# Minibinder designs against a ketosteroid isomerase-like protein

The target is a ketosteroid isomerase-like protein from Acetobacteraceae.

Target sequence: MSNLPIPAADAATRAEILDWLDRFAACVREVDFRSAYPFWHDDIVIFGTYQELVRSRLAWTDTQWSNVWPRTKEFRFDLANTEVLASADGAMAVAVTPWTSIGWNPDGSEFDRPGRATIVLQKQPDGRWVGVHSHMSLGRGVPQDSHGNRPVKAR

Starting binder sequence: MSFFAGFTKEELEEIKQEMLELFSEMLRFIEENAPPGDEEADELFDAIFALHREFREMMDELIEAADQ

Predicted starting complex, target first:
């Protein structure tokens, strides 16, 4: 018995997911919670870095985004090295994506802060992609804490 | 006098979860009725988010104290 091939997304779906990743990363760089919020389903299920399993977009924003985005900078997905899988009906996609960012030590010096993510997305009836799961982790040996203090974008 | 003095840790966790759901509904209402960039909706979003954070921080302190 042999396995089915890996369900790589077709070119159109891949392009949509890469665009989604790029646009979400821009919100992270701007610390723009309001613009980032509709990228994700209200009832997401996600691994946080400060709590166990998180089952709420608001809880995730309040804990993860609030504790990470202001304390780092230059968050970018490595789009060229991103793999995108999709379900047969095109309604679900998975992005397996390395990313980079910059952290700050307590003395204000910078350090490279790379990581990786698995992001699961669901296509909505109106054609938008919405994140329903995310699991992000830092690269090996990267310090957990970062000491930046960039403001959350105010409206 | 503390409104929360008579609650157990488990009751405080339940209150925290119930309020999270209510705040989530308020933010979802804003999201469904205005895209980012609408000044009044964005200001309301920020105010509700900030209030949720204050409430959640208070609950975390109470839950920690109840665990002692």
């Amino acid at each position: 018995m042999s396995n089915l091939p890996i369900p790589a997304a077709d070119a159109a779906t891949r392009a949509e997911i890469l665009d989604w990743l790029d646009r979400f990363a821009a919100c992270v760089r701007e610390v723009d919670f309001r613009s980032a919020y509709p990228f994700w389903h209200d009832d997401i299920v996600i691994f946080g870095t400060y709590q166990e399993l998180v089952r709420s977009r608001l809880a995730w924003t309040d804990t993860q985004w609030s504790n990470v985005w202001p304390r780092t900078k230059e968050f970018r997905f490595d789009l060229a090295n991103t793999e995108v899988l999709a379900s047969a009906d095109g309604a679900m996609a998975v992005a397996v994506t390395p990313w980079t960012s910059i952290g700050w030590n307590p003395d204000g010096s910078e350090f490279d802060r790379p990581g990786r993510a698995t992001i699961v997305l669901q296509k909505q009836p109106d054609g938008r992609w919405v994140g329903v799961h995310s699991h992000m982790s830092l690269g090996r040996g990267v310090p957990q804490d970062s000491h930046g203090n960039r403001p959350v974008k105010a409206r | 006098m503390s409104f929360f003095a008579g609650f157990t840790k488990e009751e405080l966790e339940e209150i925290k979860q119930e309020m999270l759901e209510l705040f989530s509904e308020m933010l979802r209402f804003i999201e469904e009725n205005a895209p980012p960039g609408d000044e009044e909706a964005d200001e309301l979003f920020d105010a509700i988010f900030a209030l949720h954070r204050e409430f959640r921080e208070m609950m975390d302190e109470l839950i920690e104290a109840a665990d002692q």

All structures and outcomes here are computed predictions, and none has been confirmed by experiment.

## 1. Glu31→Trp + Asp46→Ala

With Glu31→Trp + Asp46→Ala, the binder is likely much looser than the starting design, which remains the working design. In the starting complex, Glu31 on helix 1 lies against target Pro38 and forms a salt bridge with target Arg57, while Asp46 on helix 2 hydrogen-bonds to the backbone of target Arg155. Neither replacement can reproduce those polar interactions. The variant has no reliable docked position, and the loss cannot be assigned to either mutation alone.

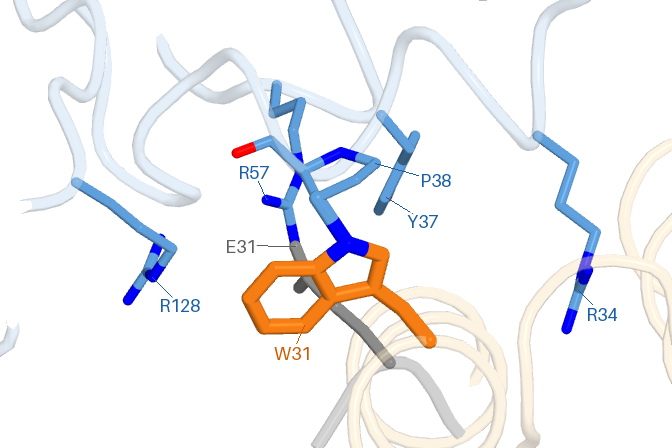
Glu31→Trp near target Pro38 and Arg57, with the old side chain in gray, the new one in orange and target residues in blue. Each close-up shows one of several predicted models, with close polar atoms joined by dashes; some don't hold up in repeat predictions, and the text doesn't count them.

## 2. Glu31→Phe + Pro36→Gly

For Glu31→Phe + Pro36→Gly, predicted binding worsens sharply, and the pair is dropped. Phenylalanine cannot pair with target Arg57, and glycine removes the loop proline that rests on target Arg34 and Ser35, probably making the loop more flexible. Again the placement is uncertain. Both pairs remove Glu31, which suggests that its charge matters but does not isolate it.

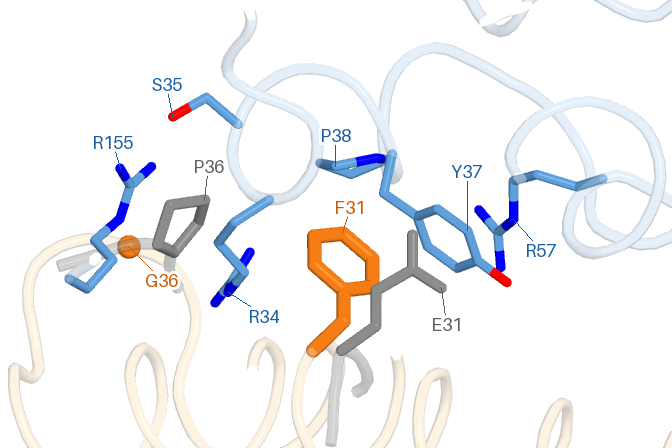
Glu31→Phe + Pro36→Gly with target Arg34, Ser35, Pro38 and Arg57.

## 3. His52→Tyr

His52→Tyr is predicted to improve binding and enters the working design. On helix 2, histidine packs against target Leu58 and Asp62 and hydrogen-bonds to the latter. Tyrosine keeps the packing without the hydrogen bond, so its larger ring may cover this patch well enough to outweigh the lost bond.

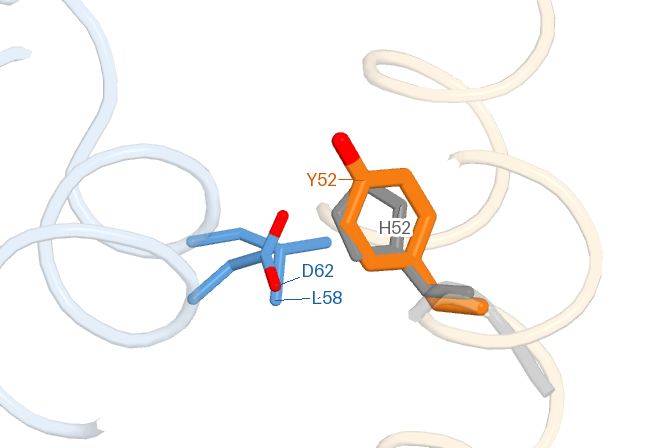
His52→Tyr beside target Leu58 and Asp62.

## 4. Leu20→Ile

Looking at Leu20→Ile, the predicted effect is unfavorable, so leucine stays. From helix 1, it sits against target Ser56, Leu58 and Ala59, whereas isoleucine only grazes the first two. The residues are equally large, but isoleucine branches nearer the backbone and seems to fit this surface less well.

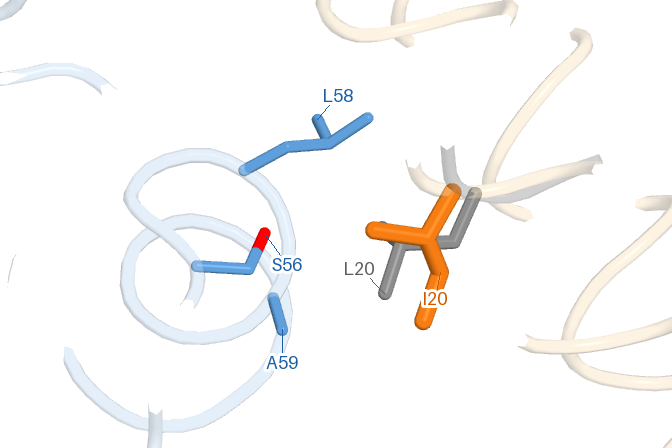
Leu20→Ile with target Ser56, Leu58 and Ala59.

## 5. Leu27→Asn

Modelled binding by Leu27→Asn trails that of the working design, and the mutation is set aside. Leu27, on helix 1, spans target Tyr37 and Leu58. Asparagine touches and hydrogen-bonds to Tyr37 but leaves Leu58. Elsewhere, binder Pro35 gains a backbone hydrogen bond to target Arg34, and binder Phe45 reaches target Phe33. These gains apparently do not repay the lost hydrophobic packing.

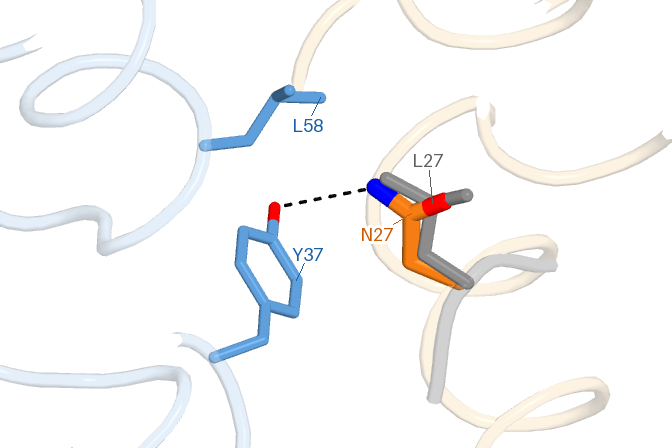
Leu27→Asn with target Tyr37 and Leu58.

## 6. Phe45→Asp

If tested, Phe45→Asp is expected to fall far behind the working design, so it is not kept. The ring of Phe45, on helix 2, lies against target Arg34 and Tyr37. With aspartate, no convincing complex emerges. Although an acid might seem to suit an arginine, this site probably needs a broad nonpolar surface.

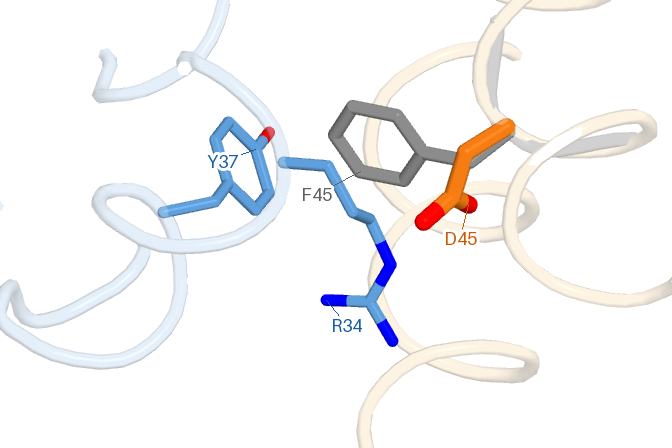
Phe45→Asp, laid onto the earlier design's pose, with target Arg34 and Tyr37.

## 7. Arg53→Leu

With Arg53→Leu, the binder is likely on par with the working design, which keeps its arginine. Arg53, on helix 2, packs and forms a salt bridge with target Asp62. Leucine meets target Phe33 instead, and the binder shifts.

Binder Lys16 now pairs with target Asp62, binder Leu20 touches that same residue, and binder Ser24 meets target Leu58. Meanwhile, binder Glu31 leaves target Pro38, and binder Ala34 and Pro36 lose their contacts with target Arg34. The level result probably reflects a trade between two arrangements.

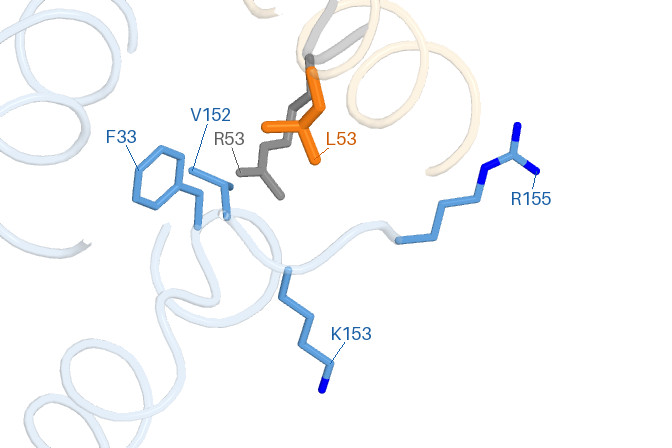
Arg53→Leu near target Phe33 and Val152, with the old binder laid onto the new pose.

## 8. Asp46→Thr

For Asp46→Thr, predicted binding holds steady, and the mutation is not adopted. Aspartate packs against target Arg155 and bonds to its backbone, while threonine merely brushes target Lys153 and Ala154. Binder Pro35 adds a backbone hydrogen bond to target Arg34, and binder Phe45 reaches target Phe33. Either these compensate, or the original bond contributes little.

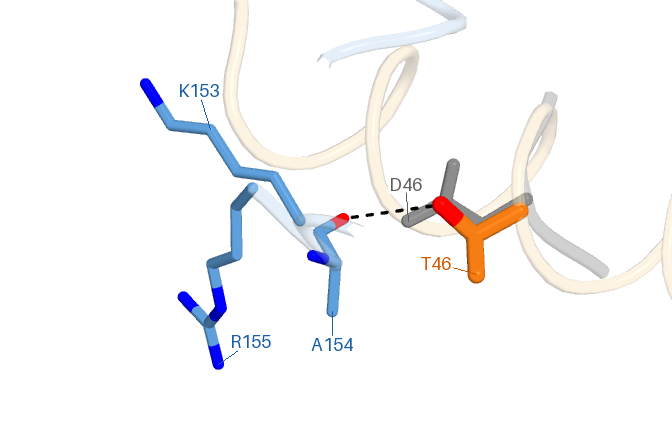
Asp46→Thr with target Lys153, Ala154 and Arg155.

## 9. Asp46→Glu

Asp46→Glu has no clear effect on predicted binding, so aspartate stays for now. The longer acid preserves the hydrogen bond to the backbone of target Arg155 and moves its packing to target Ala154. Binder Pro35 again bonds to target Arg34. This target loop appears to accommodate side chains of differing length and charge.

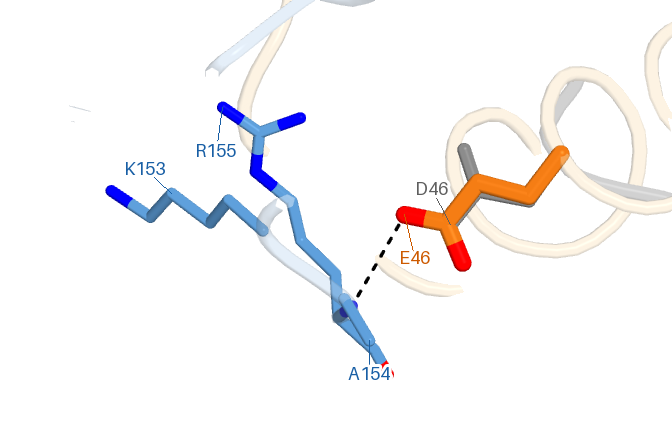
Asp46→Glu with target Lys153, Ala154 and Arg155.

## 10. Ala34→Phe

For Ala34→Phe, the computed verdict is favorable, and the mutation joins Tyr52 in the working design. This binder loop residue makes a backbone hydrogen bond to target Arg34 both before and after. The ring finds no new target partner, so the contacts do not explain the gain.

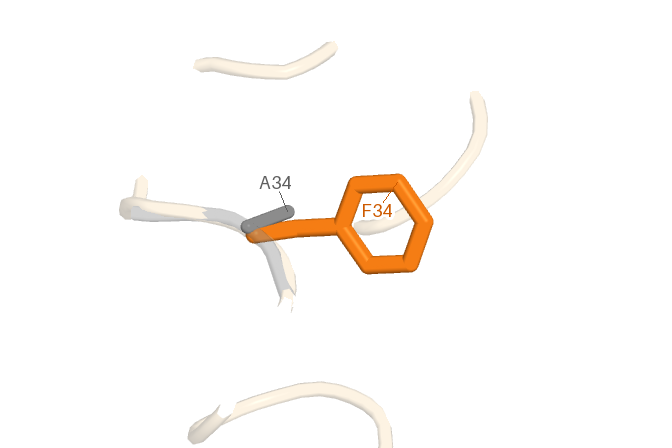
Ala34→Phe, with no target residue close enough to be drawn.

## 11. Arg53→Met

Predicted binding by Arg53→Met falls short of the working design, and arginine is retained. Methionine gives up the salt bridge with target Asp62 and lies against target Phe33 and Val152. The binder shifts, with Lys16, Leu20 and Ser24 gaining the same contacts as in design 7. Binder Leu20 loses target Ser56, binder Glu31 loses target Pro38, and binder Phe34 loses its bond to target Arg34.

Both hydrophobic replacements move the binder, suggesting that Arg53 helps set its position. The contacts do not settle why only methionine carries a cost, and the two were tried on different working designs.

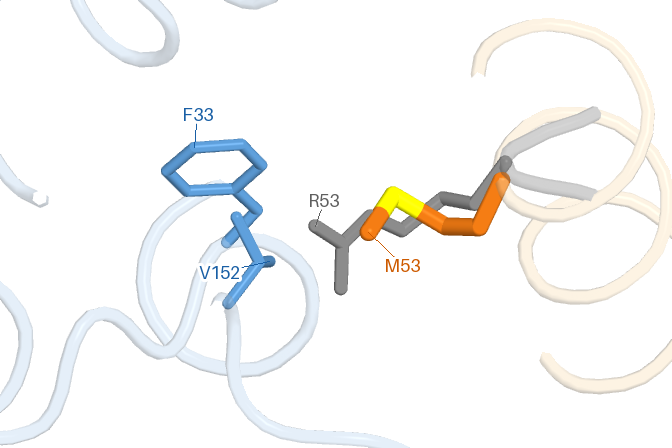
Arg53→Met with target Phe33 and Val152, the old binder laid onto the new pose.

## 12. Phe23→Glu + Tyr52→Ile

Phe23→Glu + Tyr52→Ile should, by prediction, come out far behind the working design, and neither is kept. Phe23, on helix 1, only skims target Leu58, while Tyr52 covers target Leu58 and Asp62. The variant cannot be placed with confidence. A charge near that leucine, the loss of the tyrosine ring, or both could be responsible.

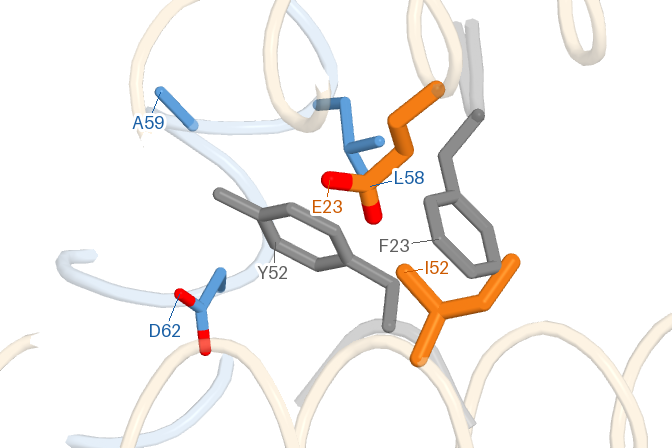
Phe23→Glu + Tyr52→Ile, laid onto the earlier design's pose, with target Leu58, Ala59 and Asp62.

## 13. Arg28→Tyr + Phe49→Arg

With Arg28→Tyr + Phe49→Arg, the binder is likely looser than the working design, which stands. On helix 1, Arg28 forms a salt bridge with target Asp42, whereas tyrosine just grazes target Arg57. On helix 2, Phe49 nestles among target Phe33, Leu58, Thr61 and Asp62, of which arginine keeps only Phe33.

Binder Asp46 also lets go of target Arg155, and binder Arg53 gains a hydrogen bond to target Ser66 but stops packing on target Asp62. Either mutation could account for the decline.

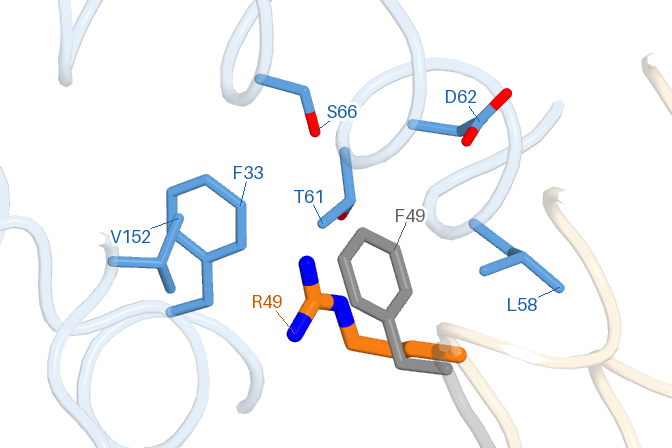
Phe49→Arg with target Phe33, Leu58, Thr61 and Asp62.

## 14. Tyr52→Leu

For Tyr52→Leu, modelled binding worsens greatly, so tyrosine stays. Leucine still touches target Leu58 but no longer target Asp62. Binder Leu20 also comes away from target Ser56, Leu58 and Ala59, while binder Glu43 gains contact with target Arg155. Since histidine and tyrosine both reach Asp62, a flat ring here may help seat both binder helices.

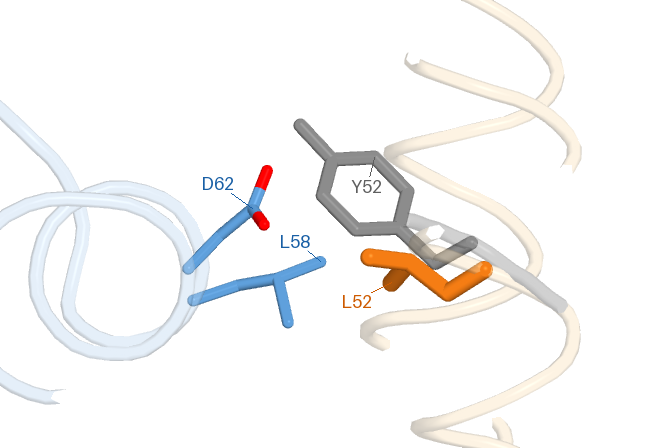
Tyr52→Leu with target Leu58 and Asp62.

## 15. Leu20→Ala

Leu20→Ala is predicted to weaken binding and is discarded. Of leucine's partners, target Ser56, Leu58 and Ala59, alanine keeps only a faint touch on Leu58. Binder Arg53 also loses its packing against target Asp62. Taken with isoleucine, this suggests that the site needs both the reach and the shape of leucine.

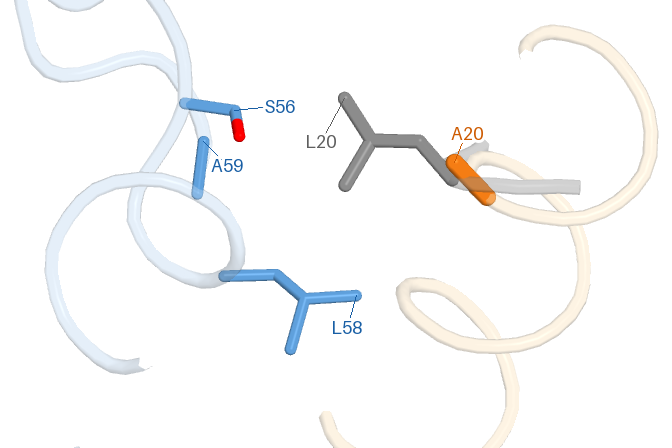
Leu20→Ala with target Ser56, Leu58 and Ala59.

## 16. Pro36→Val + Asp46→Met

Looking at Pro36→Val + Asp46→Met, the prediction is favorable, and both enter the working design. Valine keeps the loop's packing against target Arg34 and Ser35. Methionine forgoes the backbone hydrogen bond but still lies against target Arg155, which binder Glu43 now touches too. Nonpolar contact along that arginine may help, though neither mutation is isolated.

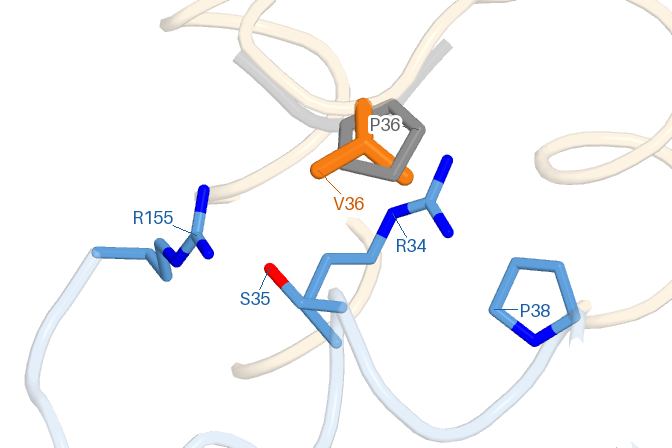
Pro36→Val with target Arg34, Ser35 and Pro38.

## 17. Glu13→Leu

Predicted binding by Glu13→Leu resembles that of the working design, and glutamate stays. Neither side chain at this helix 1 position makes a lasting target contact, which fits the lack of change.

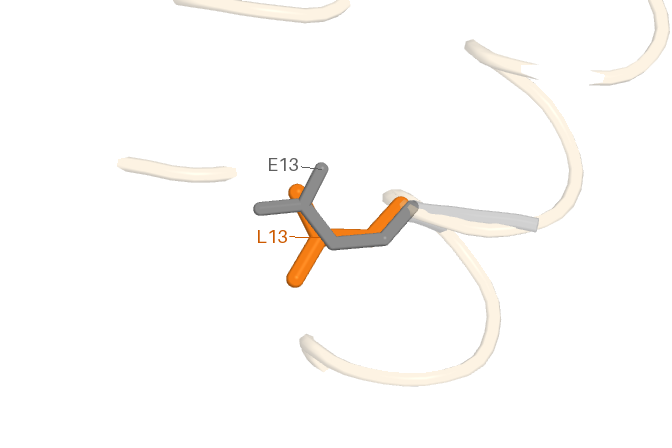
Glu13→Leu, with no target residue close enough to be drawn.

## The best design and what the target favors

Design 16 is the best overall, carrying Ala34→Phe + Pro36→Val + Asp46→Met + His52→Tyr. Its interface is modelled with confidence, and its predicted binding is far better than that of the starting design.

Final binder sequence: MSFFAGFTKEELEEIKQEMLELFSEMLRFIEENFPVGDEEADELFMAIFALYREFREMMDELIEAADQ

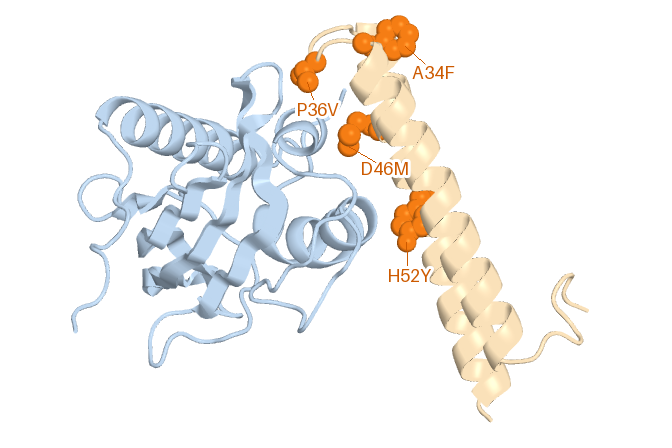
The whole final complex, with the target pale blue, the binder pale orange and the side chains that differ from the start as orange spheres.

The predictions favor close hydrophobic packing around target Leu58 and Tyr37, supplied by leucines at binder positions 20 and 27 and aromatic rings at 45 and 52, with tyrosine preferred at 52. Binder Phe49 sits within this patch, although it was changed only in a pair.

Salt bridges surround the patch: binder Arg28 with target Asp42, binder Glu31 with target Arg57, binder Asp42 with target Arg34 and Arg155, and binder Arg53 and Arg56 with target Asp62. Only Arg53 was varied alone, and it seems to hold the pose. Binder position 46 is permissive. The predictions also favor Phe34 in the binder loop, for unclear reasons, and Val36 together with Met46.

They argue against shortening or reshaping binder Leu20, putting asparagine at 27 or an acid at 45, and exchanging the ring at 52 for an aliphatic side chain. More tentatively, they discourage replacing binder Glu31 with an aromatic residue.